Design review: a nanobody against the B3-like DNA-binding domain of an NgoFVII-type restriction endonuclease

Target, the C-terminal B3-like domain of this bacterial protein: MESVTLTLLDSDTRETPKRSGINWGQRDRREHNQAYINIPAKVGRSGFFPERYETFTVVTDDNKQMICVRAQDEGKGLHSTLNNSLLGEYFRYRLGLKSGEFVTKEHLLKYGRTDITFYKIDAENYLMDFSVH

Starting nanobody: EVQLVESGGGVVQPGGSLRLSCAASGFTLSSYGMYWYRQAAGIERELIASISDRGKTYYVDSVKGRFTISRDNSENTMYLQMNSLRAEDTGLYYCATLLDEDDFPKSVWGQGTLVTVSS

Predicted complex (target, then binder):
């Protein structure tokens, strides 16, 4: 089964991003759970994920279901379609954080990983594994 | 000003058909992913179908084979052809899109059009 592992950290700072990715909604007057997972250009070109704006189903390792799409320039963001807070709520739930809380690298390290793994089941169906051992 | 307006809802018997329309203004519909959602009474809106900017379609299992999403770029309009309608298809149908320019994505929704399937 094909898989890719995507970091939740900013590639330059090696910290969680302040205003993008998992913390995309962390701005005044925004819904603070808004989030996406960054898809590096090489992964975006690999054909592992569908093309931009093509919808696919994601099932998590703890049996939640989300419908997702790639969006933004070059399809660099993996989003939970039009409810783009669902992914961020899910992460905060798994990390034991309050809704809307800023996610730090320390939260991820305490949880046991700073990345997330996707398995391609078929063209429209993926497993998203955020489990730790 | 960005706007979506649905039309085509109505009352229909089980097994019947309806065609919904979603007219877009203020943006080019074919440049974005477009979506149909429905909302039954007392339930959150659920995605039922989508179409990408390149015409790739997606359907949830409950409507596969019965519903067809399409668009007419010259009219800047999206459609949902609904066949073999069932009572559980009753609800308010919304078209929607995500405008994902810059750092602030916006969900844009129409007002909804009511579909009632009853004998």
């Amino acid at each position: 089964m094909e898989s890719v592992t995507l970091t939740l950290l900013d590639s330059d700072t090696r910290e969680t991003p302040k205003r993008s990715g998992i913390n995309w909604g962390q701005r005044d007057r925004r819904e603070h759970n808004q989030a996406y997972i960054n898809i590096p250009a090489k992964v975006g070109r690999s054909g592992f994920f569908p093309e931009r704006y093509e919808t696919f189903t994601v099932v998590t390792d703890d049996n939640k279901q989300m419908i997702c799409v790639r969006a933004q320039d070059e399809g660099k963001g993996l989003h939970s379609t039009l409810n783009n807070s669902l992914l961020g709520e899910y992460f905060r739930y798994r990390l034991g954080l309050k809704s809307g809380e800023f996610v730090t690298k320390e939260h991820l390290l305490k949880y046991g990983r700073t990345d997330i793994t996707f398995y391609k089941i078929d063209a429209e169906n993926y497993l998203m594994d955020f489990s730790v051992h | 000003e960005v706007q979506l307006v649905e039309s085509g809802g109505g009352v229909v018997q089980p097994g019947g058909s309806l065609r919904l329309s979603c007219a877009a203004s203020g943006f080019t519909l074919s440049s974005y992913g477009m979506y149909w959602y429905r909302q039954a009474a007392g339930i959150e809106r659920e995605l039922i179908a989508s179409i990408s900017d390149r015409g790739k379609t997606y359907y949830v299992d409950s409507v596969k084979g019965r519903f067809t999403i399409s668009r007419d770029n010259s009219e800047n309009t999206m459609y949902l052809q609904m066949n073999s309608l069932r009572a559980e298809d009753t609800g308010l149908y919304y078209c929607a899109t995500l405008l994902d320019e810059d750092d602030f994505p916006k969900s844009v929704w129409g007002q909804g059009t009511l579909v009632t399937v009853s004998s």

The site spans strands carrying target T57, I67 and H79 and the surrounding loops. The nanobody's CDR2 lies along target E51 to T57, while CDR3 reaches target W24, R30 and Q72. Binder Y35, Y37, L98 and W109 gather around target L82.

Numbering is sequential along each chain, not by an antibody scheme, and residues belong to the binder unless labelled as the target's. All structures and outcomes here are computed, not measured.

1. The first variant is S50->D + P105->H. S50 in CDR2 hydrogen-bonds to target T55, and P105 in CDR3 rests on target W24. In a phrase, the prediction is far worse than the start. D50 keeps the bond, and H105 keeps its contact while adding a bond to target N84, so the contacts do not explain the drop. Burying a charge or losing proline's rigidity may be the cost.

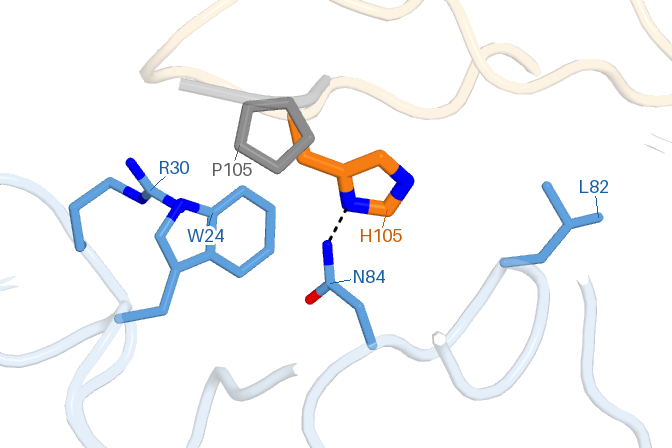
P105->H beside target W24, R30, L82 and N84, with the old side chain gray, the new one orange and target residues blue. Here and below, any dashes link polar atoms that lie close in one sampled model; the text counts only contacts that most of the models share.

2. In S31->F + K56->N, S31 of CDR1 only grazes target Y53, and K56 of CDR2 lies against target E54. The pair is predicted to strongly disfavor complex formation relative to the start. F31 still hardly reaches the target, while N56 hydrogen-bonds to target E54. An aromatic ring with little to cover, or the loss of a positive charge beside a glutamate, could be responsible.

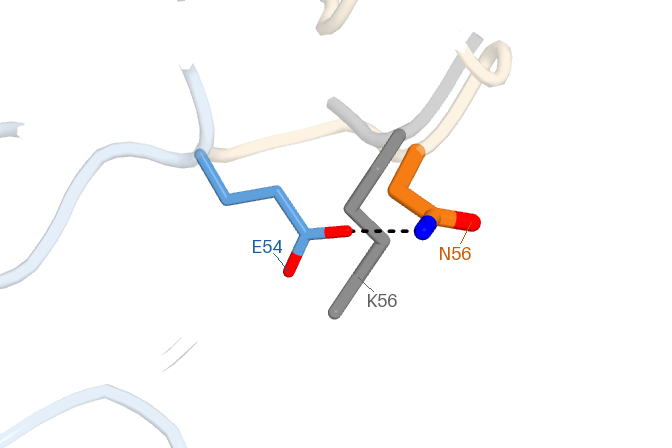
K56->N beside target E54.

3. G33->M + F104->E changes a CDR1 glycine at the edge of target Y53 and a CDR3 ring lying on target R30. Compared with the start, this binder shows a large loss of predicted affinity. E104 forms salt bridges with target R27 and R30. M33 meets target Y53 and E54, but S52 loses both and S50 loses its bond to target T55, suggesting that methionine crowds CDR2 aside.

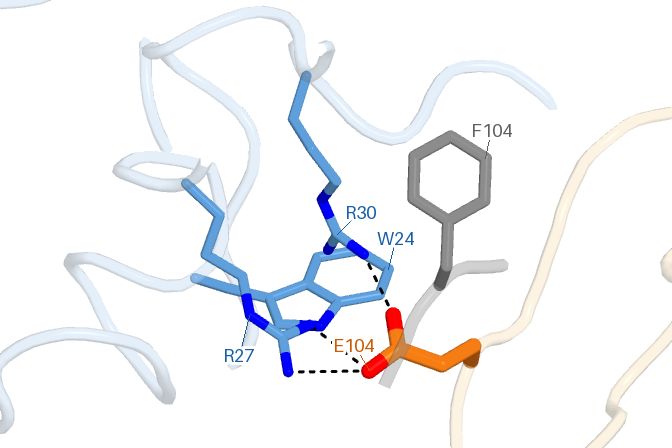
F104->E with target W24, R27 and R30.

4. S31->V + S107->P replaces two serines with marginal contacts, to target Y53 and L82 respectively. After these mutations, the binder is expected to hold the target more tightly than the start does, and both are carried forward. V31 remains peripheral, but P107 in CDR3 settles against target L82, and Y35 gains a hydrogen bond to target T81. Fuller nonpolar cover of the leucine is a plausible reason, though neither mutation is tested alone.

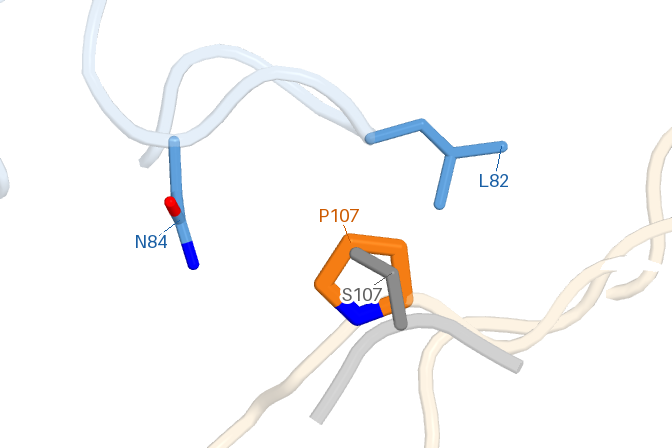
S107->P with target L82 and N84.

5. Consider V31->F + K56->Y, where V31 skims target Y53 and K56 leans on target E54. It worsens predicted binding relative to the best design so far. F31 gains nothing, and Y56 touches the same glutamate without a complementary charge. As in variant 2, phenylalanine arrives just as lysine leaves, so either could be at fault.

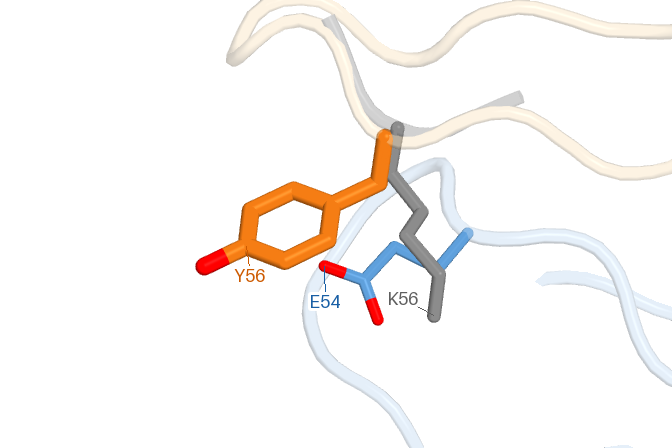
K56->Y beside target E54.

6. L98->A + D103->G shortens two CDR3 residues. L98 contacts target L82, while D103 hydrogen-bonds with target Q72 and D73 and forms a salt bridge with target K76. In a word, the prediction is worse. A98 scarcely reaches the leucine, and G103 retains only a glancing contact with target Q72. Both mutations strip away interface, so both may contribute.

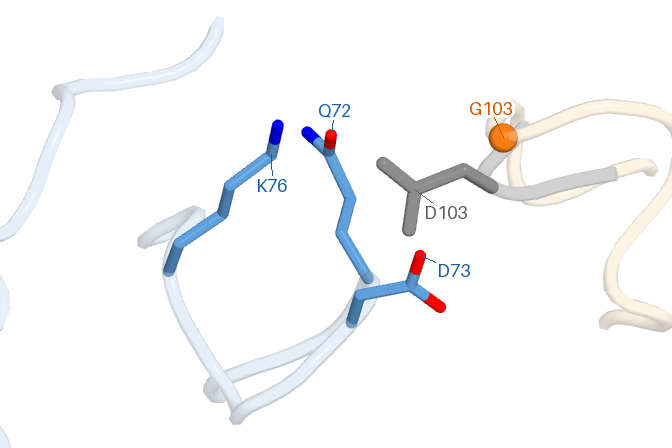
D103->G with target Q72, D73 and K76.

7. In G33->A + K106->Y, G33 hardly meets target Y53, and K106 in CDR3 has no consistent partner. The pair is predicted to favor complex formation, and it joins V31 and P107 in the best design so far. A33 now sits against target Y53, Y35 against target T81 and A96 against target L82. A methyl group may fill a small gap beside the ring. Y106 finds no steady contact, although an indirect effect is possible.

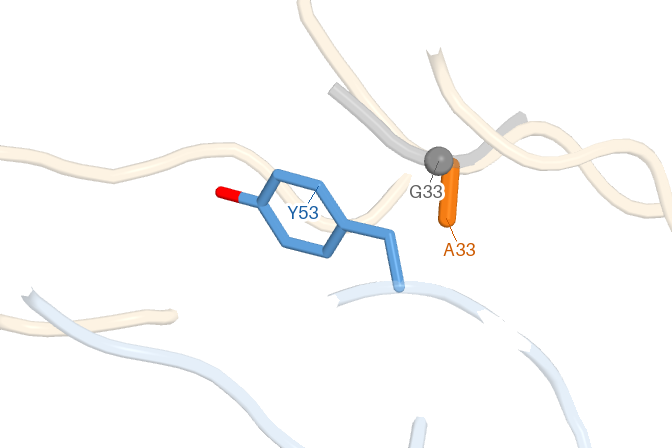
G33->A beside target Y53.

8. A96->I + D103->L alters a CDR3 alanine touching target L82 and the aspartate engaging target Q72, D73 and K76. Compared with the best design so far, the binder shows a large loss of computed affinity. No reliable arrangement of the complex emerges, so new contacts cannot be read. Isoleucine may overfill the space by target L82, and leucine's side chain cannot make polar bonds.

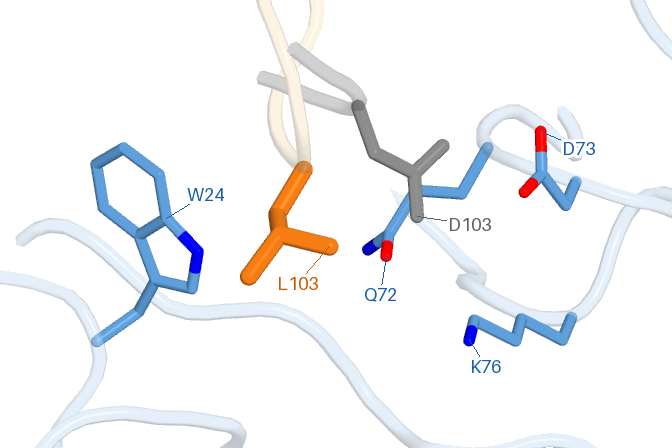
D103->L with target W24, Q72, D73 and K76.

9. Y58->K + D103->N changes the same aspartate and a CDR2 tyrosine that covers target T55 and E124 and hydrogen-bonds to target T57. Afterward, the modelled binder holds on far more loosely than the best design so far. K58 bonds to the backbone of target T55 but loses target T57. N103 stays against target Q72 and D73, without the salt bridge. Losing the tyrosine's ring and hydroxyl is a plausible cost, though this pair alone cannot show it.

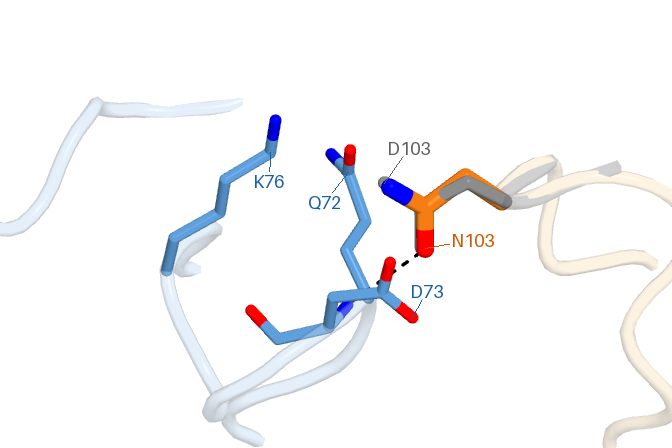
D103->N with target Q72, D73 and K76.

10. Take A33->L + D103->G, which enlarges the residue on target Y53 and removes the side chain facing target D73 and K76. It greatly worsens predicted binding. L33 keeps its contact, but S52 and D53 both lose target Y53, echoing the apparent crowding by methionine. G103 again gives up nearly all of the aspartate's contacts.

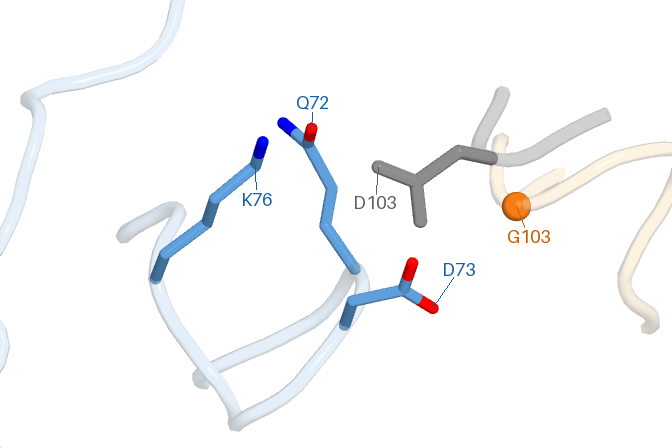
D103->G beside target Q72, D73 and K76.

11. Y58->H + P105->A replaces the tyrosine at target T55, T57 and E124, and a proline now nested among target W24, A71, Q72 and H79. Put briefly, the prediction is far worse. The modelled complex is too uncertain to assign contacts. Histidine may fall short of the tyrosine's reach, and alanine may leave the proline's niche underfilled and the loop looser.

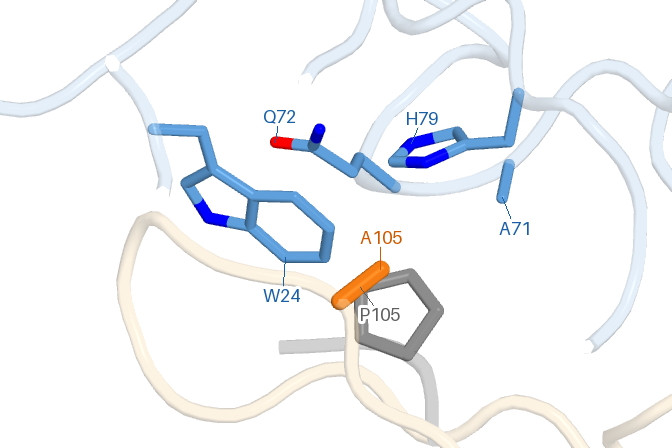
P105->A with target W24, A71, Q72 and H79.

12. In V31->I + D103->N, V31 is at the fringe of target Y53, and D103 pairs with target K76 but also sits near the like charge of target D73. The pair is predicted to leave complex formation about unchanged and is not kept. I31 stays peripheral, while N103 loses the salt bridge and gains a hydrogen bond to the side chain of target D73. Relief of repulsion may offset the loss. This tolerance points to Y58->K as the likelier problem in variant 9.

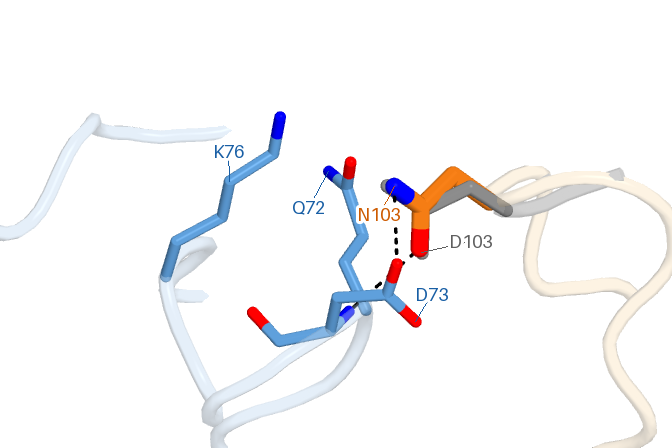
D103->N beside target Q72, D73 and K76.

13. A33->G + D102->N removes the methyl on target Y53 and neutralizes a CDR3 residue with no stable target contact. Against the best design so far, the binder shows a loss of predicted affinity. N102 finds no partner, and G33 barely reaches the ring. The packing of Y35 on target T81 and of A96 on target L82, both gained in variant 7, disappears. That reversal suggests a role for alanine without isolating it.

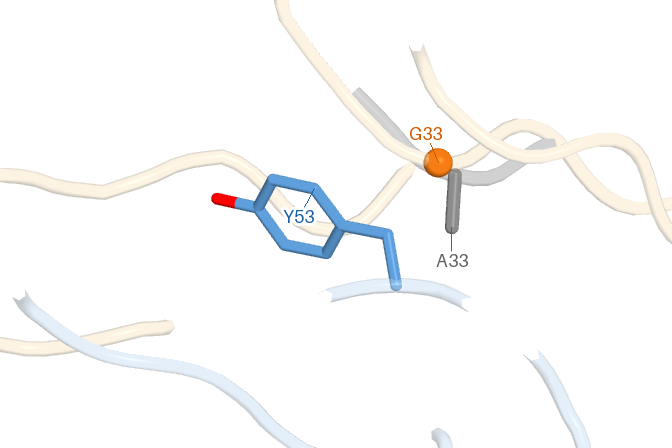
A33->G beside target Y53.

14. S52->H + F104->E changes a CDR2 serine tucked against target Y53 and E54, and the ring spanning target W24 and R30. With these mutations, the binder is expected to grip much more loosely than the best design so far. H52 adds a bond to the backbone of target R52, and E104 pairs with target R27 and R30, but D53 loses target Y53. Exposed salt bridges may be poor payment for aromatic packing, and histidine may crowd its neighbors.

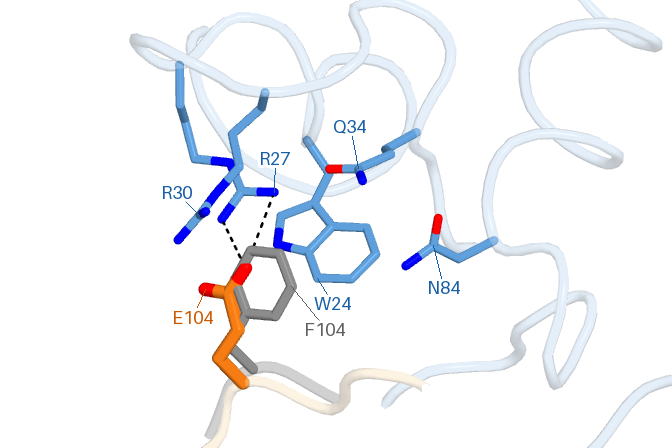
F104->E with target W24, R27, R30, Q34 and N84.

15. Consider R54->K + P107->D, where R54 in CDR2 touches target E51 and forms a salt bridge with target E54, and P107 lies on target L82. It sharply worsens computed binding. K54 keeps the charge but holds no steady contact, perhaps lacking arginine's reach. D107 still touches the leucine, probably a poor setting for a carboxylate.

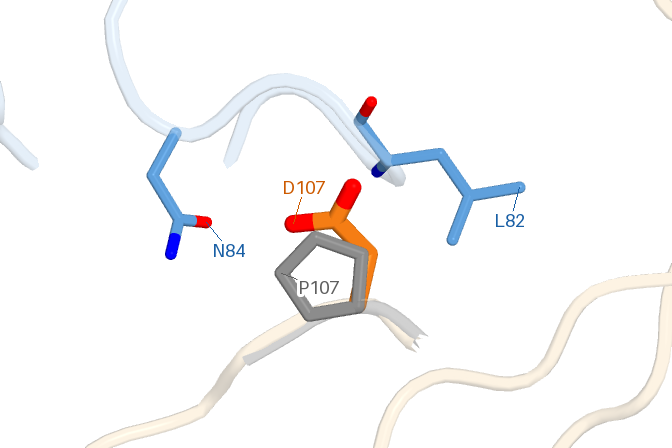
P107->D with target L82 and N84.

The best design overall is variant 7, which carries S31->V + G33->A + K106->Y + S107->P. It is predicted to bind far better than the start, with a confidently modelled interface.

Its sequence: EVQLVESGGGVVQPGGSLRLSCAASGFTLSVYAMYWYRQAAGIERELIASISDRGKTYYVDSVKGRFTISRDNSENTMYLQMNSLRAEDTGLYYCATLLDEDDFPYPVWGQGTLVTVSS

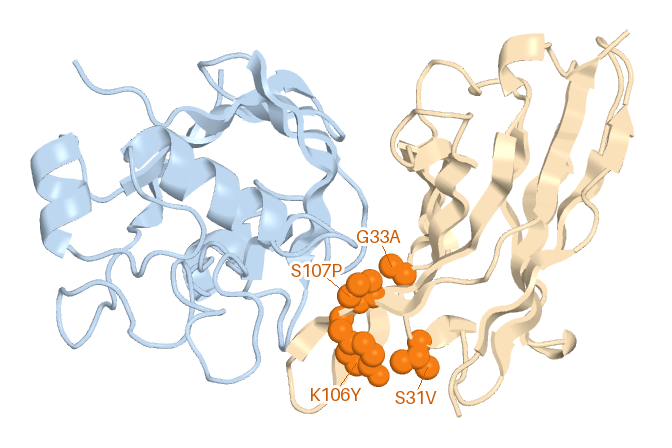
The whole final complex, with the target pale blue, the binder pale orange and side chains that differ from the start as orange spheres.

The predictions favor a nonpolar enclosure for target L82, built from Y35, Y37, A96, L98, P107 and W109. Beside target Y53, they favor small residues: alanine at binder position 33 and serine at 52. R54 and K56 suit the acidic patch at target E51 and E54, while S50 and Y58 supply hydrogen bonds to target T55 and T57. Around target W24, the preferred residues are aromatic F104 and rigid P105. Binder position 103 appears to need a polar side chain, either aspartate or asparagine, facing target Q72 and D73.

Because the mutations come in pairs, each single-position preference is an inference. With that limit, the predictions argue against bulk at binder positions 33, 52 and 96, carboxylates at 50, 104 and 107, and trimming 98, 103 or 105. They do not reward added hydrogen bonds or salt bridges that come at the expense of a close fit.